User: What is the target, and where does the binder sit?

Model: It is a CAP domain-containing protein from Flavobacteriaceae. The binder, a nanobody, is modelled against a patch of helices and loops near the target's N-terminal tail. All structures and binding outcomes here are computed, not measured.

User: The target sequence is: MASEITEDYTIDLNLAKETNWEMAEEITYYINQHRASVGLNPIVIDQQHASAYAVEHTKYMIAIENMNHDNFYYRQQALTYQGAQRVGENVAFGYQDGQSVVRAWLNSPSHKRNIEGDYTHSGFGIVQNSNGSYYFTQLFYKN

The starting nanobody is: DVQLQASGGGSVQAGGSLRLSCVASQNIFRNAVMGWYRQVPGSQRERVALIITRIRNYAGSVEGRFTISRDNAKNSIYLQMNNLKPEDSAVYYCRAYDKEDYWGQGTQVTVSS

Modelled complex:
Amino acid sequence: MASEITEDYTIDLNLAKETNWEMAEEITYYINQHRASVGLNPIVIDQQHASAYAVEHTKYMIAIENMNHDNFYYRQQALTYQGAQRVGENVAFGYQDGQSVVRAWLNSPSHKRNIEGDYTHSGFGIVQNSNGSYYFTQLFYKN
Amino acid sequence: DVQLQASGGGSVQAGGSLRLSCVASQNIFRNAVMGWYRQVPGSQRERVALIITRIRNYAGSVEGRFTISRDNAKNSIYLQMNNLKPEDSAVYYCRAYDKEDYWGQGTQVTVSS
């Protein structure tokens, strides 16, 4: 399947409000516990641009019923234009709390590399599909 | 309750064009996932095109020929269908998803050789 992004639209920051913020805070807590245990600085939640882009991607994954990183280059470029130096992304499906998704990510070398990456902030898209299952996008960036 | 009204179907010769329209009865359009699906008798409904804010996704069979667009002021989406082929003949349905699924009634597209 092919996707494209129109360059003419500004992202709607109200998208960020659709994320499950309780779960985003839980995820951040466990990620920062892990980062502290390996001598890394904590990551701060970006409730605005990064979370709006993350929600946009999560809604895309829900619509096509598939986890993926489609259009990641676009999200990377969008955050870079906002001042980010580097961007990373973790996605997940089917977890019901933040602790379980962080455990799963830490058991995956590619996801763990993002959790341990040289980042300062992250945004979240955590949205349920019509069956009650959560899809997750975490966008990391260095400010 | 959201209602979707699809229009613009019809009969056309192969190689022709049609433009489908879908208007939603409420202003859920801004952040809803909206799209077009099609179904031929005896087959499952298949995704044709989706639009989510700025992201557009197309089935491979229509890429380069079909364009989905959105007009937030009119609470509408459109499907511009160019270079139509007999294989594009189907009932076309619009869909909106924002926690709940909403489907339009469908509009027939018939492409003759």

How do I read the positions?

Model: Numbering is sequential along each chain, not an antibody scheme. Substitutions are always in the binder, and I label target residues as such. Each mutant is built on and compared with the incumbent, the best design so far.

User: R30 in CDR1 grazes target D12, and L50 in CDR2 rests on target A63. Does R30Y/L50W cost us anything in binding?

Model: Yes, predicted binding falls sharply. The complex has no reliable placement, so new contacts are unknown. Tryptophan may be too bulky beside target A63, but R30Y could also be responsible.

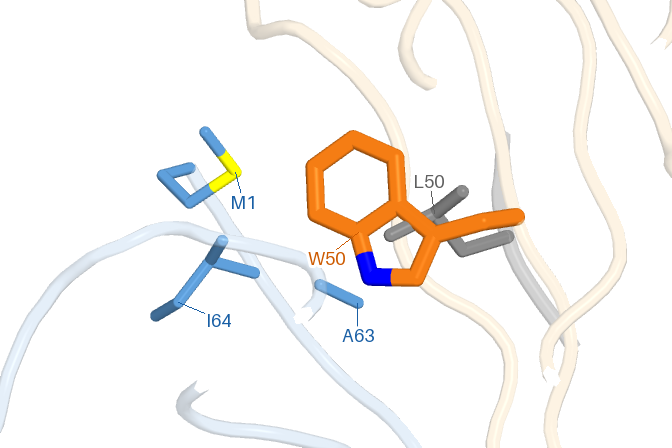
L50W near target M1, A63 and I64, with old side chains gray, new ones orange and target residues blue in all close-ups. The close-ups each come from a single predicted structure, whose polar contacts are dashed; the text goes by what most predictions agree on, which may be fewer bonds.

User: Is L50E/I55M/A59V better, worse or the same? In CDR2, L50 meets target A63, I55 lies against target I5, E56 and Y60, and A59 brushes target M1.

Model: Worse, as predicted. E50 only skims target Y60 and I64, M55 meets target E56, N71 and Y74, and V59 has no lasting contact. Binder R56 and N57 lose hydrogen bonds to the tail. A carboxylate plausibly suits the nonpolar patch less than leucine does.

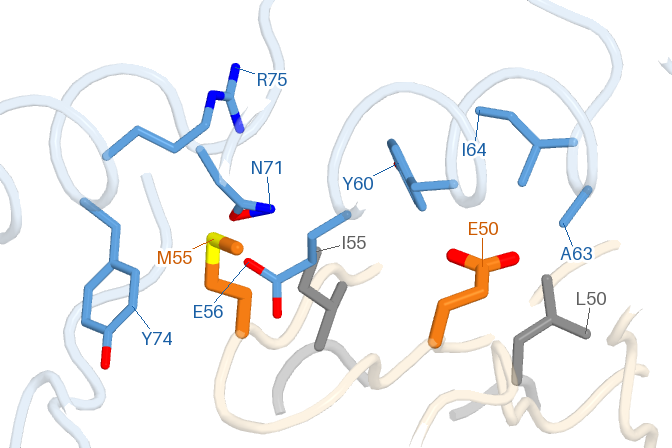
I55M and L50E near target E56, Y60, A63, I64, N71 and Y74.

User: Y97 in CDR3 leans on target I62 and S130. With R30 and I55 placed as before, give me a call on R30Y/I55L/Y97H: keep, cut or indifferent?

Model: Cut; predicted binding worsens greatly. Y30 finds no stable partner, L55 trades its contacts for target N71, and H97 retains only target I62. Thinner packing at 55 and 97 is a likely cause.

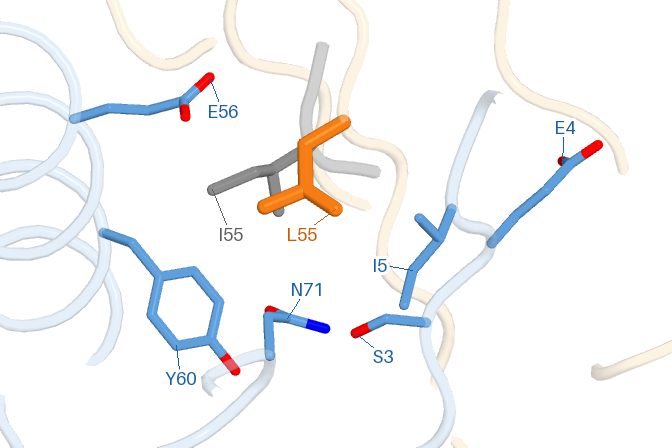
I55L near target I5, E56, Y60 and N71.

User: R54 in CDR2 forms a salt bridge with target E56 and hydrogen-bonds to target Y74. A59 brushes target M1, and K99 in CDR3 has no regular partner. How does R54V/A59I/K99Q rate as a binder?

Model: A worse binder, by prediction. V54 touches target Y74, I59 makes no lasting contact, and Q99 grazes target S130. Valine's side chain cannot hydrogen-bond, which may matter in this polar spot.

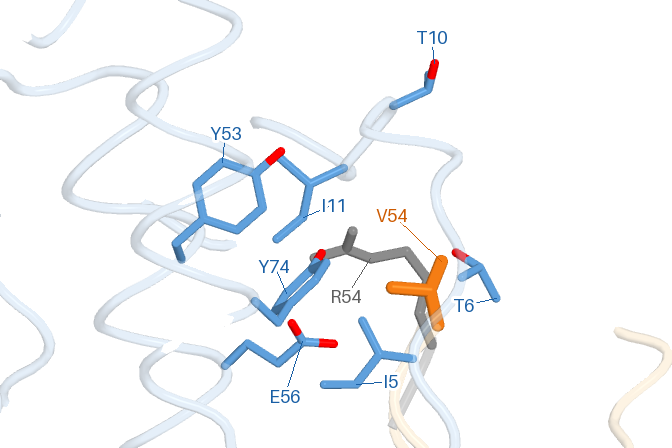
R54V near target T6, T10, E56 and Y74.

User: V33 in CDR1 sits against target K59 and A63. R56 in CDR2 pairs backbones with target E4 and hydrogen-bonds to target T6. Y97 meets target I62 and S130. Does V33F/R56H/Y97R hurt?

Model: Yes, it badly hurts predicted binding, and the pose is too uncertain to read. Phenylalanine might crowd the helix, or arginine might be unwelcome near target K59.

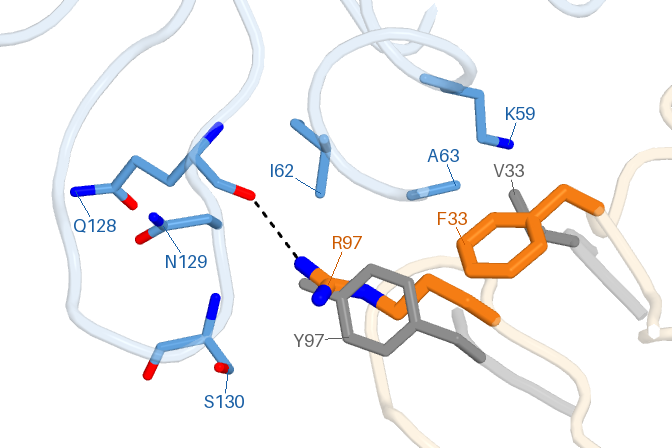
Y97R and V33F near target K59, I62, A63 and S130.

User: N31 in CDR1 hydrogen-bonds to target D12, touches target L15 and makes a backbone hydrogen bond with target K59. A59 brushes target M1, and D98 in CDR3 lies near the like-charged target E18. Is the effect of N31S/A59I/D98M positive, negative or null?

Model: Strongly negative for predicted affinity. No dependable pose emerges. Serine may be too short to replace asparagine, but there are no contacts to check that against.

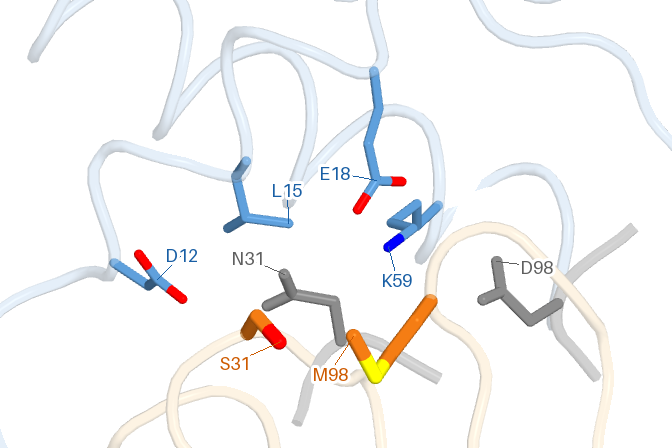
N31S and D98M near target D12, L15, E18 and K59.

User: I52 in CDR2 rests on target Y60, R54 engages target E56 and Y74, and R56 holds target E4 and T6. Does I52L/R54K/R56I cost us anything?

Model: No cost; predicted binding holds. L52 meets target E56, K54 forms a salt bridge with target D8, and I56 keeps the backbone pairing with target E4. One acidic partner seems to stand in for another.

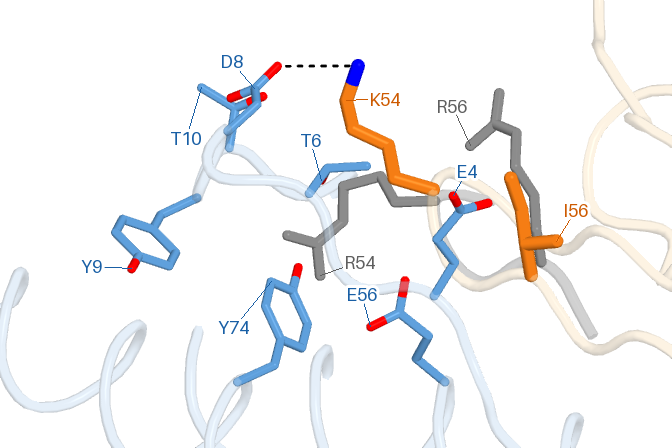
R54K and R56I near target E4, T6, D8, E56 and Y74.

User: N57 in CDR2 hydrogen-bonds to target A2 and S3 and touches target Y60. N31 meets target D12, L15 and K59, and R54 has its salt bridge. How does N31K/R54N/N57L compare?

Model: About the same in the prediction. K31 keeps only the backbone bond to target K59, and L57 lies against target M1 and S3. N54 hydrogen-bonds with target T6, T10, E56 and Y74, so neutral polar contacts can apparently replace the charge.

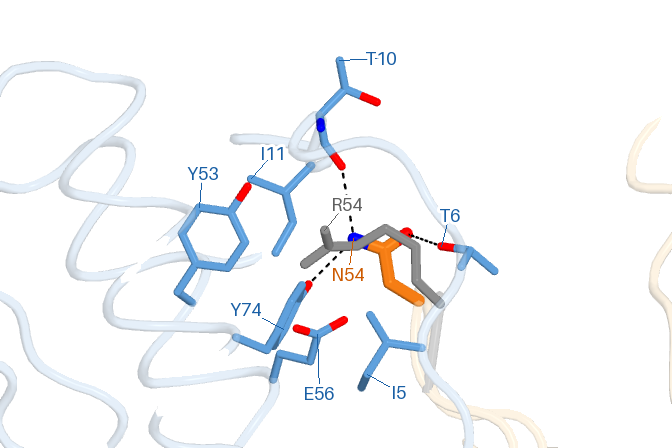
R54N near target T6, T10, E56 and Y74.

User: Starting again from I52 on target Y60, R54 on target E56 and Y74, and R56 on the tail, what is your call on I52L/R54Q/R56I?

Model: Indifferent; predicted binding is flat. L52 reaches target E56 and K59, Q54 hydrogen-bonds to target Y74 and the T10 backbone, and I56 has no persistent contact. Again, a polar side chain seems sufficient at 54.

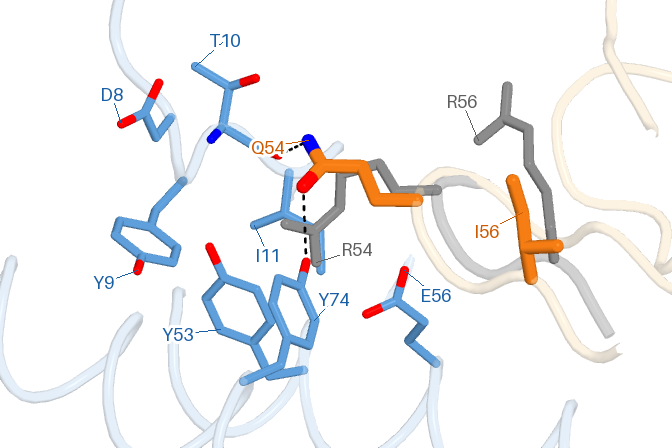
R54Q and R56I near target D8, T10, E56 and Y74.

User: I55 touches target I5, E56 and Y60, N57 bonds to the tail, and Y97 meets target I62 and S130. Evaluate I55T/N57P/Y97F.

Model: A far worse binder, by prediction. The pose moves, with T55 on target N71, P57 on target Y60 and F97 on target I62 alone. Binder R56 and Y58 lose their backbone pairing with the tail, perhaps because proline distorts that stretch.

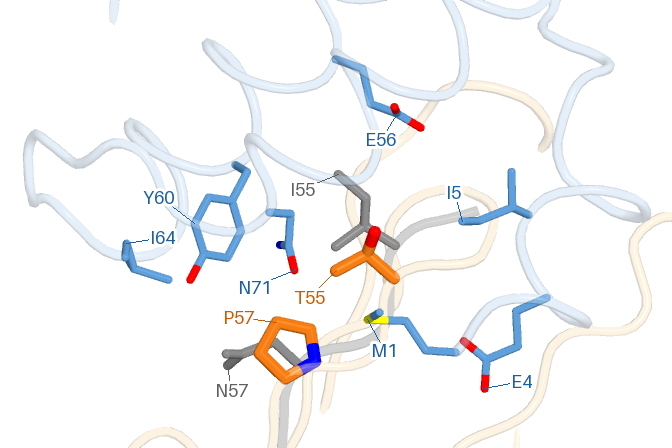
I55T and N57P near target E4, I5, E56, Y60 and N71.

User: I52 touches target Y60, and Y97 touches target I62 and S130. Does I52L/Y97W hurt?

Model: No, it greatly helps predicted binding, and this mutant becomes the incumbent. L52 spans target E56, K59 and Y60, while W97 lies against target K59 and I62. The broad indole probably covers isoleucine and the lysine's hydrocarbon stem well. Earlier mutants with I52L were flat, which points to tryptophan without isolating it.

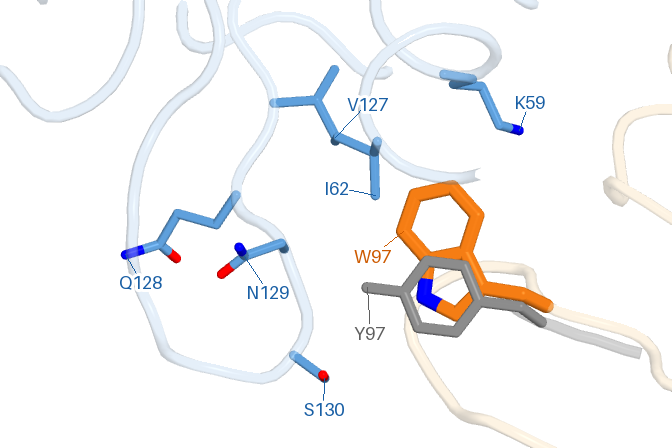
Y97W near target K59, I62 and S130.

User: In this incumbent, R30 forms a salt bridge with target D12. R56 touches target T6 and pairs backbones with target E4, as Y58 in CDR2 does with target A2. What is the effect of R30N/R56K/Y58H?

Model: Strongly negative for predicted affinity. Both backbone pairings survive, but N30 loses target D12, K56 loses target T6, and binder N57 no longer bonds to target S3. The missing salt bridge may contribute, though the contacts hardly explain so large a drop.

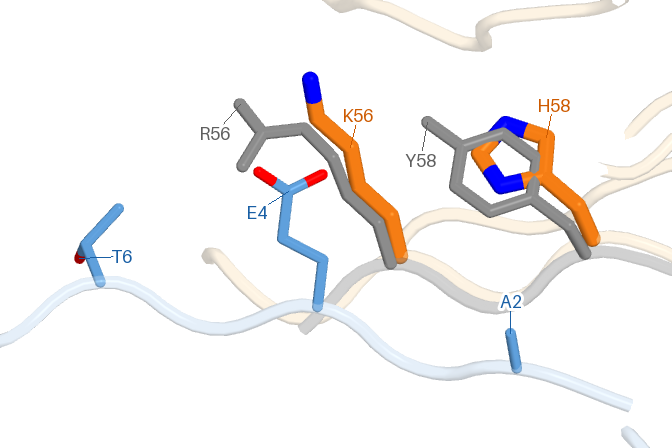
R56K and Y58H near target A2, E4 and T6.

User: R56 holds target E4 and T6. D98 now has a salt bridge with target K59, still near target E18, and E100 in CDR3 has no regular partner. Does R56I/D98K/E100Q cost anything?

Model: No cost; predicted binding holds. I56 and K98 make no lasting contacts, and Q100 grazes target S130. Relief from repulsion by target E18 may offset the lost salt bridge.

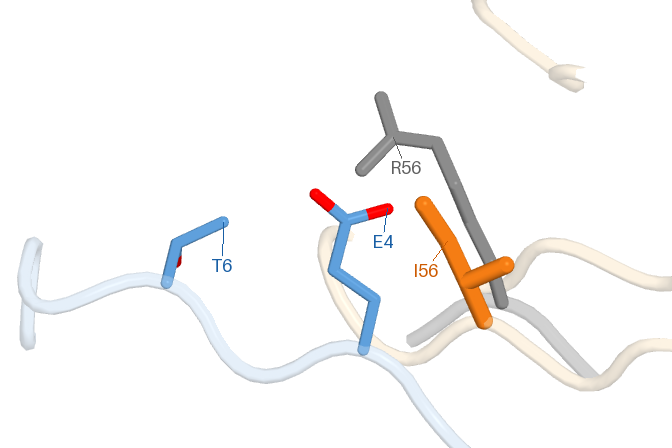
R56I near target E4 and T6.

User: With R56 and Y58 pairing backbones with target E4 and A2, is R56D/Y58R better, worse or the same?

Model: Much worse, as predicted. The binder shifts and both pairings go, leaving D56 brushing target N71 and R58 without a stable partner. The acidic tail may repel aspartate, or tyrosine at 58 may be important.

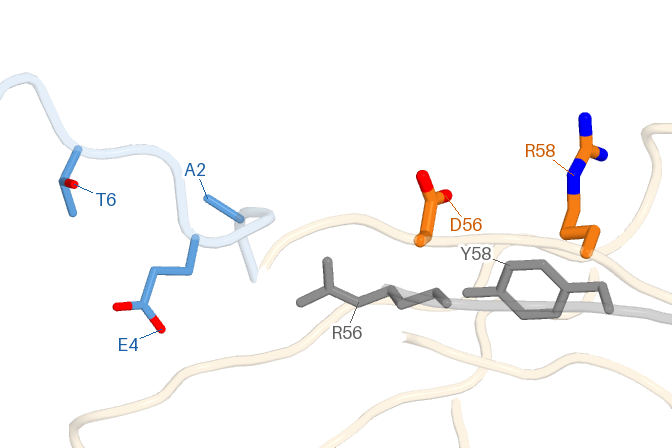
R56D and Y58R near target A2, E4 and T6.

User: T53 in CDR2 hydrogen-bonds to target E56. R54 now bonds to target Y74 and the backbone of target D8 and T10, and R56 holds the tail. Keep or cut T53N/R54K/R56I?

Model: Keep; predicted binding improves, making this the incumbent. N53 retains the bond to target E56, K54 rests on target D8, and I56 has no persistent contact. Binder I55 gains target N71 and Y74 but leaves target I5, and L52 leaves target K59 and Y60. The loop may be better seated, though the contacts do not clearly explain the gain.

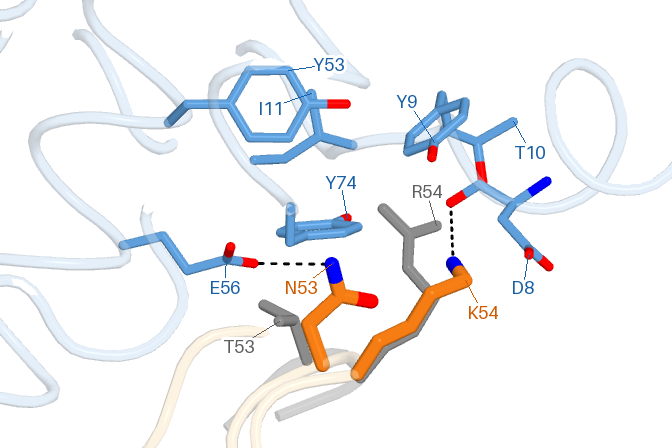
R54K and T53N near target D8, T10, E56 and Y74.

User: N31 still meets target D12, L15 and K59. I55 nestles among target E56, Y60, N71 and Y74, and N57 hydrogen-bonds to target Y60. Evaluate N31Q/I55Y/N57L.

Model: A far worse binder, by prediction. Q31 keeps its contacts, and Y55 adds target H57 and a hydrogen bond to target R75. L57 loses its hydrogen bond, and binder L50 leaves target A63. N57L was tolerated in an earlier mutant, so tyrosine's bulk is a suspect despite its extra contacts.

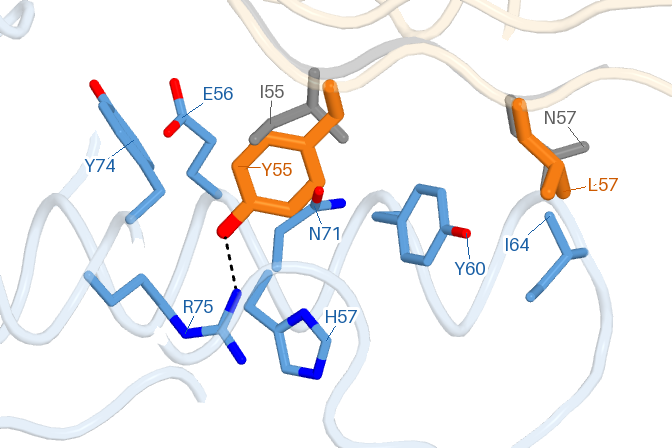
I55Y and N57L near target E56, H57, Y60, N71, Y74 and R75.

User: D98 lies between target E18 and K59, and E100 remains unpartnered. Does D98K/E100Q hurt?

Model: No, predicted binding is essentially unchanged. K98 has no lasting contact, and Q100 skims target S130. Either charge at 98 probably faces both attraction and repulsion.

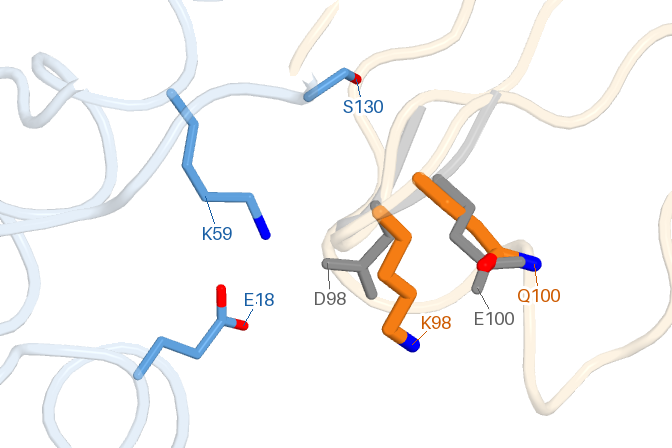
D98K and E100Q near target E18, K59 and S130.

User: N53 bonds to target E56. W97 covers target K59 and I62 and hydrogen-bonds to target S130, and D98 pairs with target K59. What is the effect of N53Q/W97F/D98Y?

Model: Strongly negative for predicted affinity. Q53 trades its hydrogen bond for contact with target L15, F97 retains only target I62, and Y98 just grazes target E18 and K59. Phenylalanine lacks the indole's breadth and hydrogen-bond donor, a likely part of the loss.

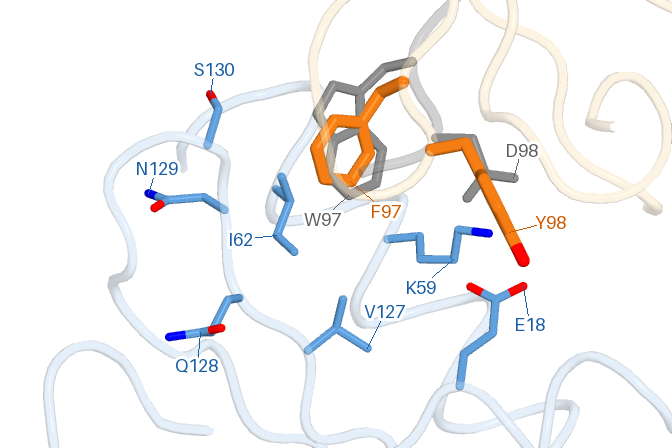
W97F and D98Y near target E18, K59, I62 and S130.

User: Which design is best overall?

Model: The one carrying I52L/T53N/R54K/R56I/Y97W, predicted to bind far better than the start, with a confidently modelled interface.

Its sequence is: DVQLQASGGGSVQAGGSLRLSCVASQNIFRNAVMGWYRQVPGSQRERVALILNKIINYAGSVEGRFTISRDNAKNSIYLQMNNLKPEDSAVYYCRAWDKEDYWGQGTQVTVSS

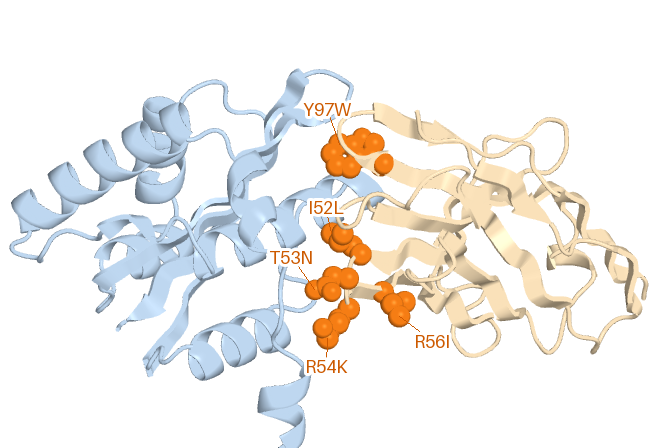
The final complex, with the target pale blue, the binder pale orange and side chains that differ from the start as orange spheres.

User: What does this target want from a binder?

Model: The predictions favor close packing along the helix bearing target K59 to I64, with polar partners for nearby acids. On the binder, that means tryptophan at 97 over target K59 and I62, compact nonpolar V33 and L50 by target A63, and I55 among target E56, Y60, N71 and Y74. L52 and N53 meet target E56, while R30 and N31 serve target D12. Position 54 accepts several polar side chains, 56 accepts isoleucine, and 98 accepts either charge.

They disfavor aromatics at 30, 33, 50 and 55, acids at 50 and 56, valine at 54, proline at 57, smaller rings or arginine at 97, and replacing Y58. Every substitution came with others, so each of these preferences is an inference.